Client: My target is a pyridoxamine 5'-phosphate oxidase N-terminal domain-containing protein from Bacteroidia: MATEGGGQPHASLIAITPVSEFRQIFFATYRNTRKFTNLINNGRVAVLIQGEDTELSHEPSGYALTAYGNAQEVGKTDYEEILKAHVHRNPDLANSLQSADLAVFLIKIETYQMVRGFDDVTWWPMGDSGL

The starting binder is this nanobody: QVQLVESGGGSVQAGGSLRLSCAASGYTFSIVFLGWFRQAPGKEREGVAALLRLNGATYYADSVKGRFTVSLDNAKNTVYLQMNSLKPEDTALYYCAAIAIDFSSRPGPKIHVYWGQGTQVTVSA

The predicted pose of the binder on its target:
């Protein structure tokens, strides 16, 4: 996930959980991180989702989607079921679930872009990040 | 699994029209893009048209812009390609494709590309 603070971009790895048919993305972060400080001051984000397609073809690694959107902090009690599902996939968070230091965010997605594909799978426009 | 079933291919003369259909079934709510690719003999597969499911935004190859229209019927989970003013250069095997995100995958989310079997379009001079 890319965030911005004082004109400085910052990239970090996040675990994500989809919400509302991929219209929204849920994630958690600690309050004492650069990404949290950036997000409180500017919710504009880009999230790179990378993976391999192995089920119908032997495509090499290189498929990626970028989700562009706006992140907002949300209440843990308002998203309890999603948070439990998120922690189930990311068990390292289980000890922090009750901690006030763990903040949860919802990204409202504005668009998805195919950032890179193998030569025969490219979706365009691969538009500018200023969508 | 997402399953894609294509129809509407055939032979036409230059300047003619065809409408391709692709019905998507299975785990369709994870699909972020629906689109059409084509492959001519001895050429690489190229993207033709795509639709972003989130907001209905459409994308076209420069070679088909203004002649082809992609649309989605959400109620039927069916994507269409209306092909007008067809040229001999449009002769290819046309594939329906779906790009989905699988959040059940470990260690993280995975992109899946699903392909139809393809439908032949032949445009005679």
């Amino acid at each position: 996930m890319a965030t911005e603070g004082g004109g400085q971009p910052h990239a970090s790895l996040i675990a994500i959980t989809p919400v509302s048919e991929f219209r929204q993305i849920f994630f958690a972060t600690y309050r004492n991180t650069r990404k949290f400080t950036n997000l409180i001051n500017n919710g504009r984000v880009a999230v790179l989702i990378q993976g391999e397609d192995t089920e119908l073809s032997h495509e090499p690694s290189g498929y990626a989607l970028t989700a562009y959107g706006n992140a907002q902090e949300v209440g843990k009690t308002d998203y309890e079921e999603i948070l439990k599902a998120h922690v189930h996939r990311n068990p390292d968070l289980a000890n922090s679930l009750q901690s006030a230091d763990l903040a949860v965010f919802l990204i409202k997605i504005e668009t998805y872009q195919m950032v890179r594909g193998f030569d025969d799978v490219t979706w365009w426009p691969m538009g500018d990040s200023g969508l | 699994q997402v399953q894609l079933v294509e129809s509407g291919g055939g032979s036409v003369q230059a300047g003619g029209s065809l409408r391709l259909s692709c019905a998507a079934s299975g785990y369709t709510f994870s699909i972020v893009f629906l689109g059409w690719f084509r492959q001519a003999p001895g050429k690489e597969r190229e993207g033709v048209a795509a639709l972003l499911r989130l907001n209905g935004a459409t994308y076209y190859a420069d070679s088909v812009k203004g002649r082809f229209t992609v649309s989605l019927d959400n109620a039927k989970n069916t994507v269409y390609l209306q092909m007008n003013s067809l040229k001999p250069e449009d002769t290819a095997l046309y594939y329906c494709a779906a790009i989905a995100i699988d959040f059940s995958s470990r260690p993280g989310p995975k992109i899946h590309v699903y392909w139809g079997q393809g439908t032949q379009v032949t445009v005679s001079a």

Numbering is sequential along each chain, with no antibody scheme. How does the binder sit?

Consultant: The structures and outcomes I describe are all model predictions, plausible but untested. CDR3 covers a largely hydrophobic surface: its I101, P109 and I111 gather around target I49, while its F103 meets target I16, P18 and F22. In CDR1, V32 and F33 rest on target L65 and Y112. CDR2 reaches target R23, W123 and W124.

Client: What does A50F/A97Y do, in CDR2 and CDR3?

Consultant: It is disfavored by the calculation. Binder A50 sits against target W123 and A97 grazes it, but with two aromatic rings there the binder cannot be placed reliably. Crowding is a possible reason. The starting design remains the running best.

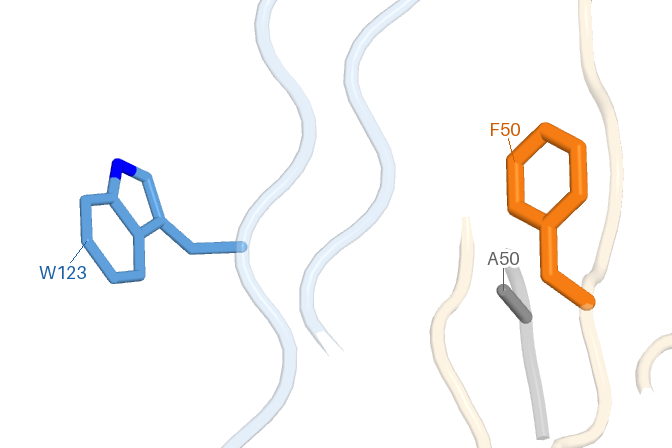
A50F is shown beside target W123, with the old side chain gray, the new one orange and the target blue. Only one of the repeated predictions is pictured each time, with dashes for its possible hydrogen bonds; a bond that most other predictions lack is treated as absent in the text.

Client: And F33L/L54A, in CDR1 and CDR2?

Consultant: That is a poorer predicted binder. Binder L33 keeps target Y112 but trades L65 for W124. Binder A54 still touches target R23, yet loses the backbone hydrogen bond to it and the contacts with I109 and E110. The binder also shifts, bringing its framework R45 near target R116, where the positive charges may repel.

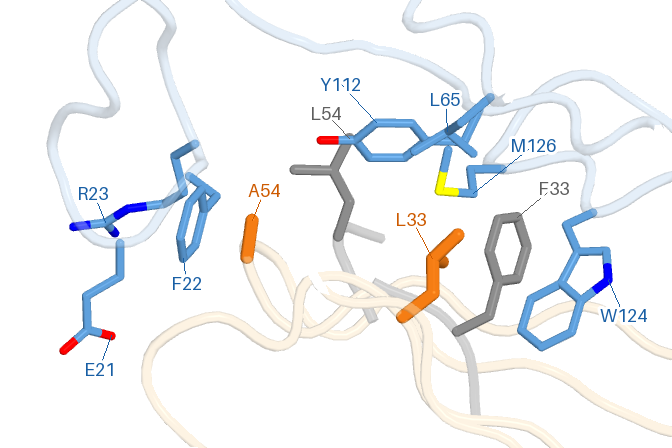
L54A and F33L appear with target R23, L65, Y112 and W124.

Client: What about I99V/F103I, both in CDR3?

Consultant: This pair is strongly favored by the calculation and becomes the running best. Binder V99 keeps target M114 and exchanges W123 for W124. Binder I103 retains target I16, P18 and F22, and leans on R89 in place of a backbone hydrogen bond. Binder R53 also gains a salt bridge to target E21. Smaller hydrophobic side chains may seat the loop better, though neither swap can be credited alone.

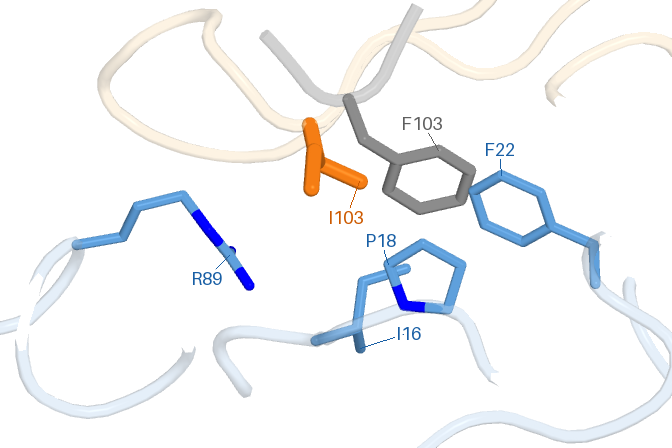
F103I is drawn among target I16, P18, F22 and R89.

Client: How does F29T/V32P fare in CDR1?

Consultant: Predicted binding is essentially unchanged, so the running best stands. Binder T29 touches target E21 as the phenylalanine does. Binder P32 keeps target Y112 and lets go of L65, while binder S30 picks up target F22, perhaps in compensation.

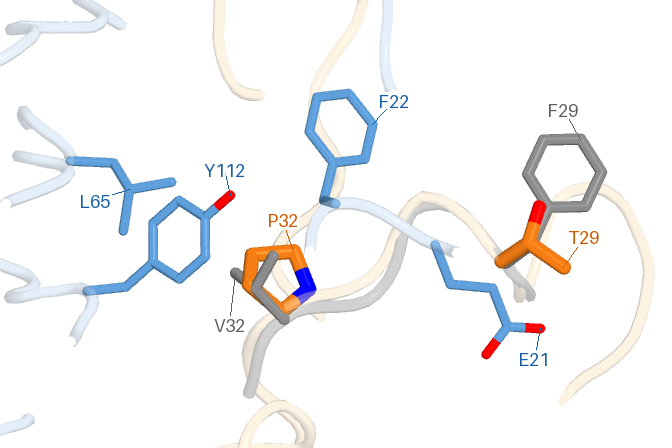
V32P and F29T are shown with target E21, F22, L65 and Y112.

Client: What comes of G35E/K110R/V113I, across CDR1 and CDR3?

Consultant: It is predicted to stabilize the complex, and all three swaps carry forward. Binder G35 only brushes target W124, whereas E35 forms a salt bridge with target R116. Binder R110 keeps the lysine's contact with target E52 and adds a hydrogen bond to Q50. Binder I113, like the valine, lies on target Y63. The new polar pairings are a likely source of the gain, but this round does not separate them.

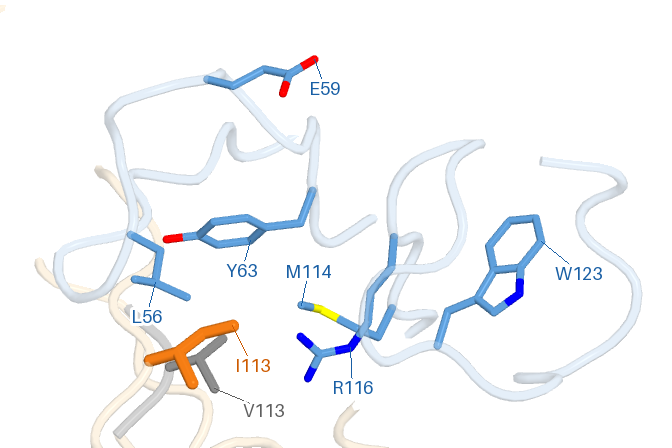
V113I appears with target residues including L56, Y63 and R116.

Client: And S30V/I103Y, in the same two loops?

Consultant: The calculation disfavors it. Binder V30 contacts target E21 and F22, where serine hardly reaches F22. Binder Y103 makes a backbone hydrogen bond to target R89 but loses I16, and binder F29, F33 and L52 give up contacts too. A large, polar-tipped ring may fit this patch less well than isoleucine.

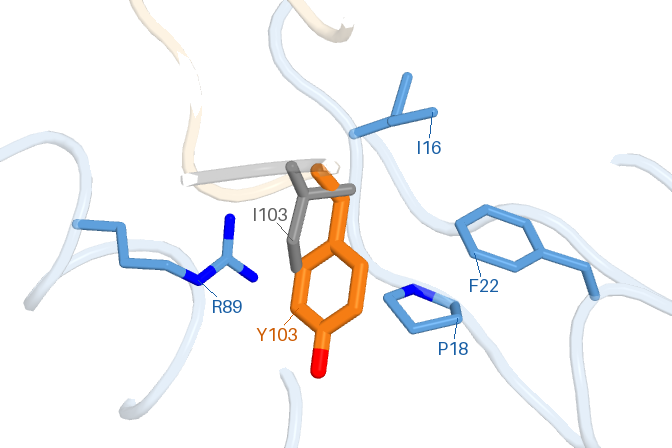
I103Y is pictured with target I16, P18, F22 and R89.

Client: What happens with S30F/F33N/H112L, again in CDR1 and CDR3?

Consultant: It is a much poorer predicted binder. In the running best, F33 spreads across target L65, Y112, Q113, M114 and M126; the small, polar N33 merely skims target R116 and W124, and the binder moves. Binder F30 gains target P18 and F22, and binder L112 finds target T54. I suspect that stripping the ring from a mostly hydrophobic surface outweighs those additions.

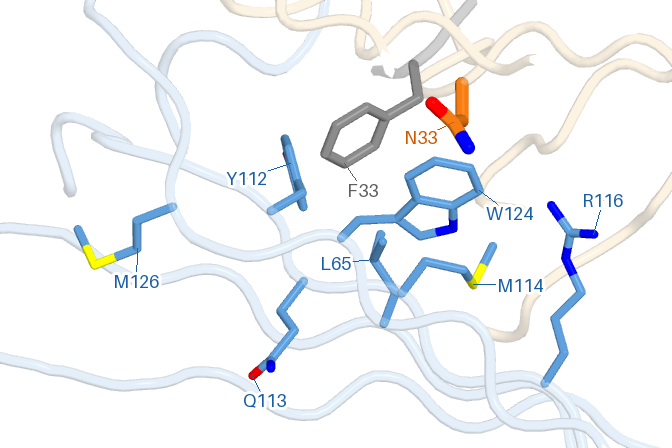
F33N is shown amid target L65, Y112, M114, R116 and W124.

Client: How about V99E/I103V in CDR3?

Consultant: The calculation has no real preference, and the running best stays. Binder E99 holds on to target M114 and adds a salt bridge to R116. Binder V103 has the same partners as isoleucine, suggesting that either branched side chain suits the patch. Losses elsewhere, including binder I101 against target Y112, may offset the new bridge.

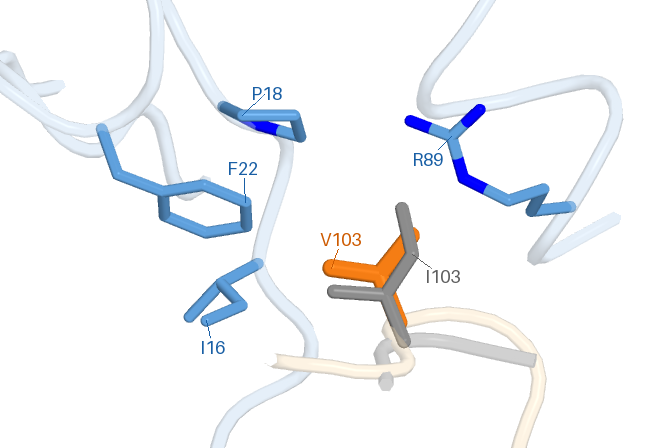
I103V is seen beside target I16, P18, F22 and R89.

Client: What does L54Y/I111T give, in CDR2 and CDR3?

Consultant: These swaps are predicted to destabilize the complex. Binder Y54 keeps target R23 and replaces packing on I109 and T111 with hydrogen bonds to the backbone of I109 and E110. The binder's new T111 preserves its backbone hydrogen bonds and adds a bond to the backbone of target I49, but no longer packs against I49, Q50 or G51. Hydrogen bonds seem a poor substitute for nonpolar contact here.

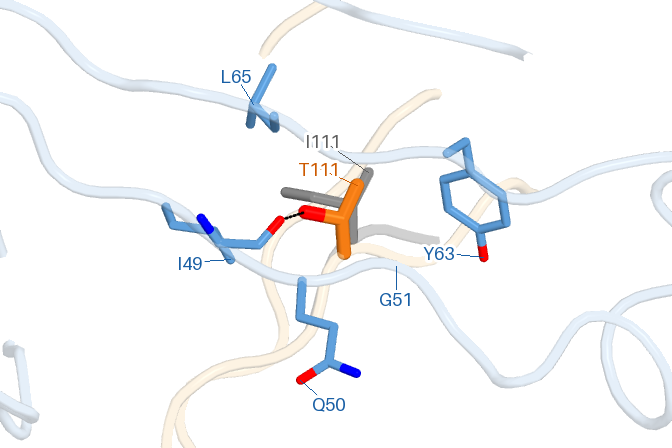
I111T is drawn with target I49, Q50, G51, Y63 and L65.

Client: And E35G/L52E, in CDR1 and CDR2?

Consultant: The result is a poorer predicted binder. Returning binder position 35 to glycine removes the salt bridge to target R116. Binder E52 stays against target T111 and Y112 and hydrogen-bonds to both, but shielding a carboxylate from water is generally costly. Either swap could be responsible.

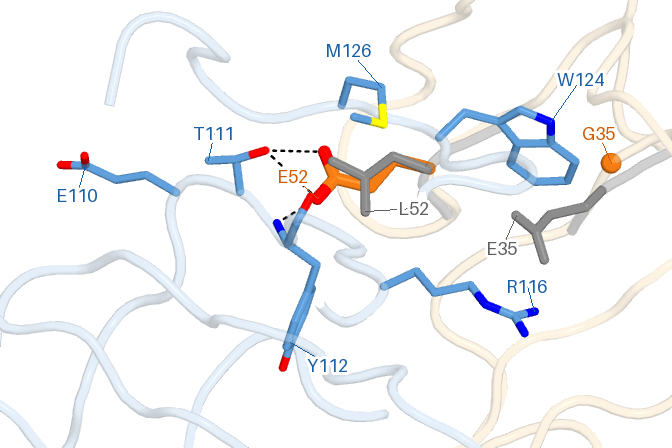
L52E and E35G appear alongside target T111, Y112, R116 and W124.

Client: What of I103F/R110D/I113L, all in CDR3?

Consultant: The calculation strongly disfavors this set. Binder F103 loses target R89. Binder D110 gives up target Q50 and bonds to the backbone of E52, placing one acid near another, which may be unfavorable. Binder L113 still meets target Y63, but binder I101 comes away from target I49 and Y112, so the disturbance extends along the loop.

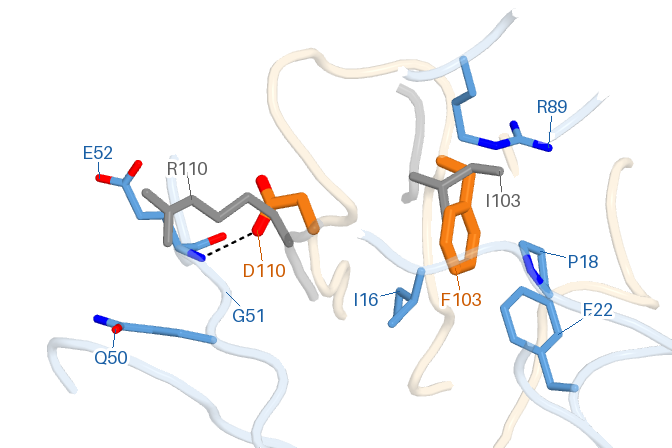
I103F and R110D are shown with target I16, F22, Q50, E52 and R89.

Client: How does I101Y/I103F do in that loop?

Consultant: It is predicted to destabilize the complex severely. Binder Y101 keeps target F22 and I49 and gains P18, but leaves L65 and Y112. Binder F103 loses target I16 and R89, and the bridge from binder R53 to target E21 disappears. Both rings now lie against target P18 and F22, so they may compete for space.

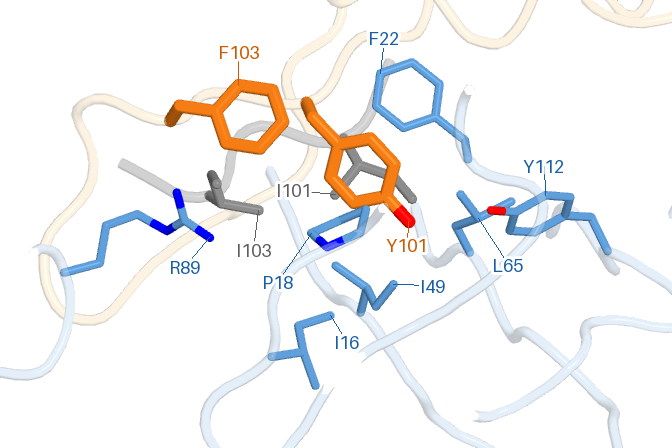
I101Y and I103F are pictured among target I16, P18, F22, I49, L65 and Y112.

Client: And I111L/I113Q, further along CDR3?

Consultant: That pair is disfavored by the calculation. Binder L111 keeps the isoleucine's packing partners and adds target A64, but loses the backbone hydrogen bond to target Y63. Binder Q113 still rests on that tyrosine, though with a more polar side chain. Binder V32, F33 and L52 also shed contacts. Altered branching or added polarity could matter; the contacts do not settle which.

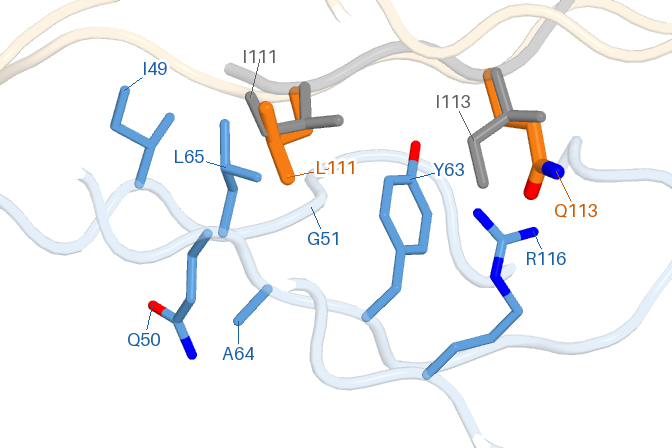
I111L and I113Q are drawn near target I49, Y63, A64 and L65.

Client: What about A50S/R53S/Y59F in CDR2?

Consultant: It makes a poorer predicted binder. Binder S50 and F59 both maintain contact with target W124, and the latter adds target P125. Binder S53, however, cannot replace the arginine's salt bridge to target E21 and only grazes R23. That is the most visible loss, though it is not isolated.

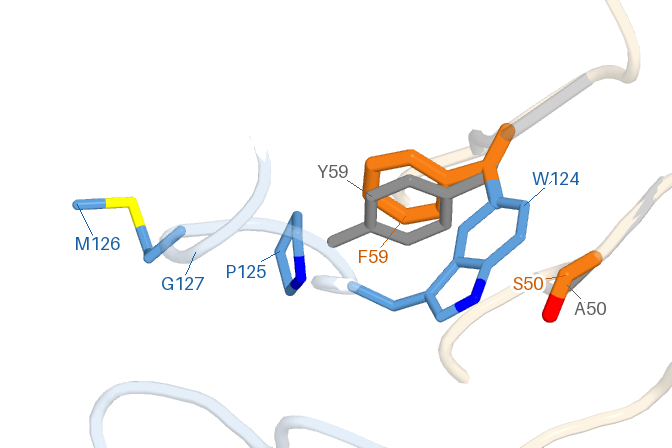
Y59F and A50S appear next to target W124, P125, M126 and G127.

Client: How does F29K/R53Y/I103D turn out, with a swap in each CDR?

Consultant: Together they are predicted to destabilize the complex. Binder K29 makes a salt bridge to target E21, while binder Y53 forfeits one. Binder D103 pairs with target R89 but leaves I16, and binder P109 loses target I49. A charge beside the nonpolar target P18 and F22 may cost more than its bridge returns.

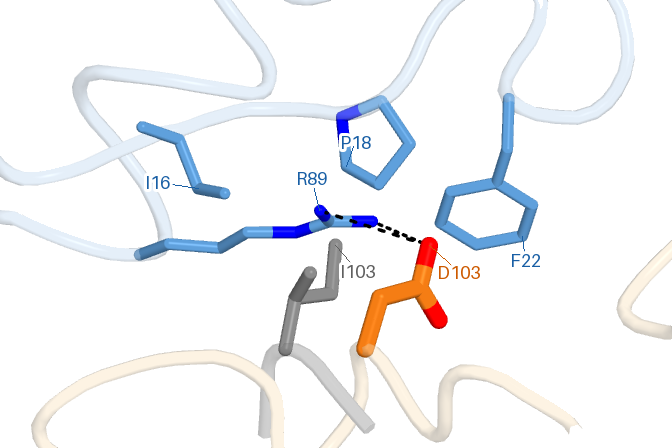
I103D is shown against target I16, P18, F22 and R89.

Client: And F29Y/L54A, in CDR1 and CDR2?

Consultant: This is a better predicted binder and becomes the running best. Binder Y29 leaves target E21 and only brushes F22. Binder A54 keeps the backbone hydrogen bond to target R23, while its packing moves from R23, I109 and T111 to M126. The binder resettles: its F33 and L52 gain target W124, its V32 moves from target L65 to F22, and both V32 and F33 release target Y112. The benefit may come from this repositioning. L54A also features in an earlier, disfavored round, so its effect may depend on the swaps around it.

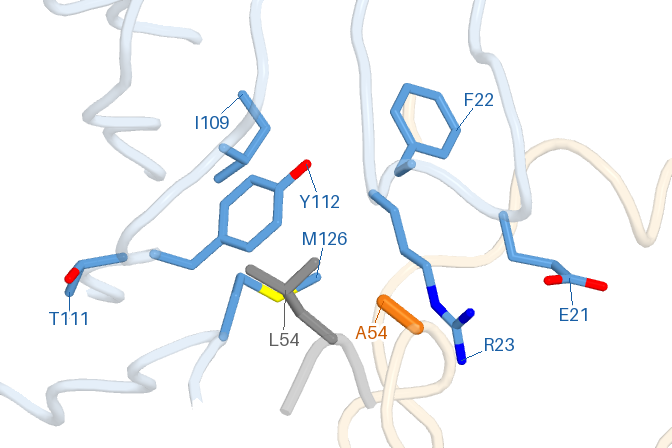
L54A is seen with target R23, I109, T111 and M126.

Client: Which design is best overall?

Consultant: The one carrying F29Y/G35E/L54A/I99V/F103I/K110R/V113I, a far better predicted binder than the start: QVQLVESGGGSVQAGGSLRLSCAASGYTYSIVFLEWFRQAPGKEREGVAALLRANGATYYADSVKGRFTVSLDNAKNTVYLQMNSLKPEDTALYYCAAVAIDISSRPGPRIHIYWGQGTQVTVSA

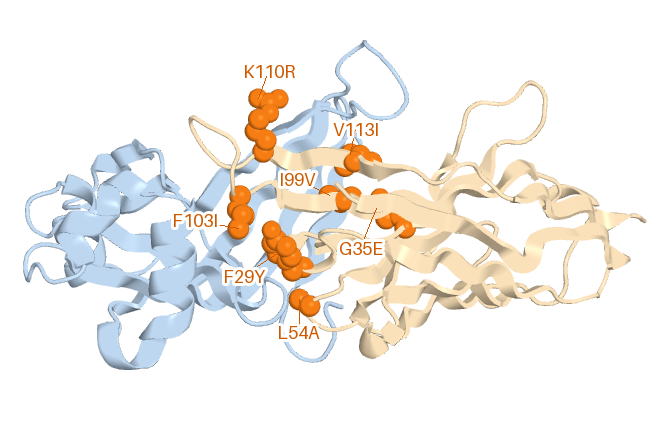
The whole final complex has the target in pale blue and the binder in pale orange, with side chains that differ from the start as orange spheres.

Client: So what does this target want from a binder?

Consultant: The predictions favor an aliphatic CDR3, although every round combines swaps, so each position's role is inferred. Binder I101 and I111 cover target I49 and L65, binder V99 meets target M114, and binder I113 lies on target Y63. Isoleucine, or perhaps valine, suits binder position 103 against target I16 and P18. Outside that loop, the predictions favor binder F33 and L52 as hydrophobic partners for the surface around target Y112, M114 and W124.

They also favor complementary charges: binder E35 by target R116, binder R110 by target E52, and binder R53 by target E21. Binder position 29 appears more permissive. The designs they disfavor put aromatic rings at binder 101 or 103, bulk at 50 and 97 together, small polar residues at 33 or 111, or acids at 52, 103 or 110, even when a new hydrogen bond or salt bridge forms.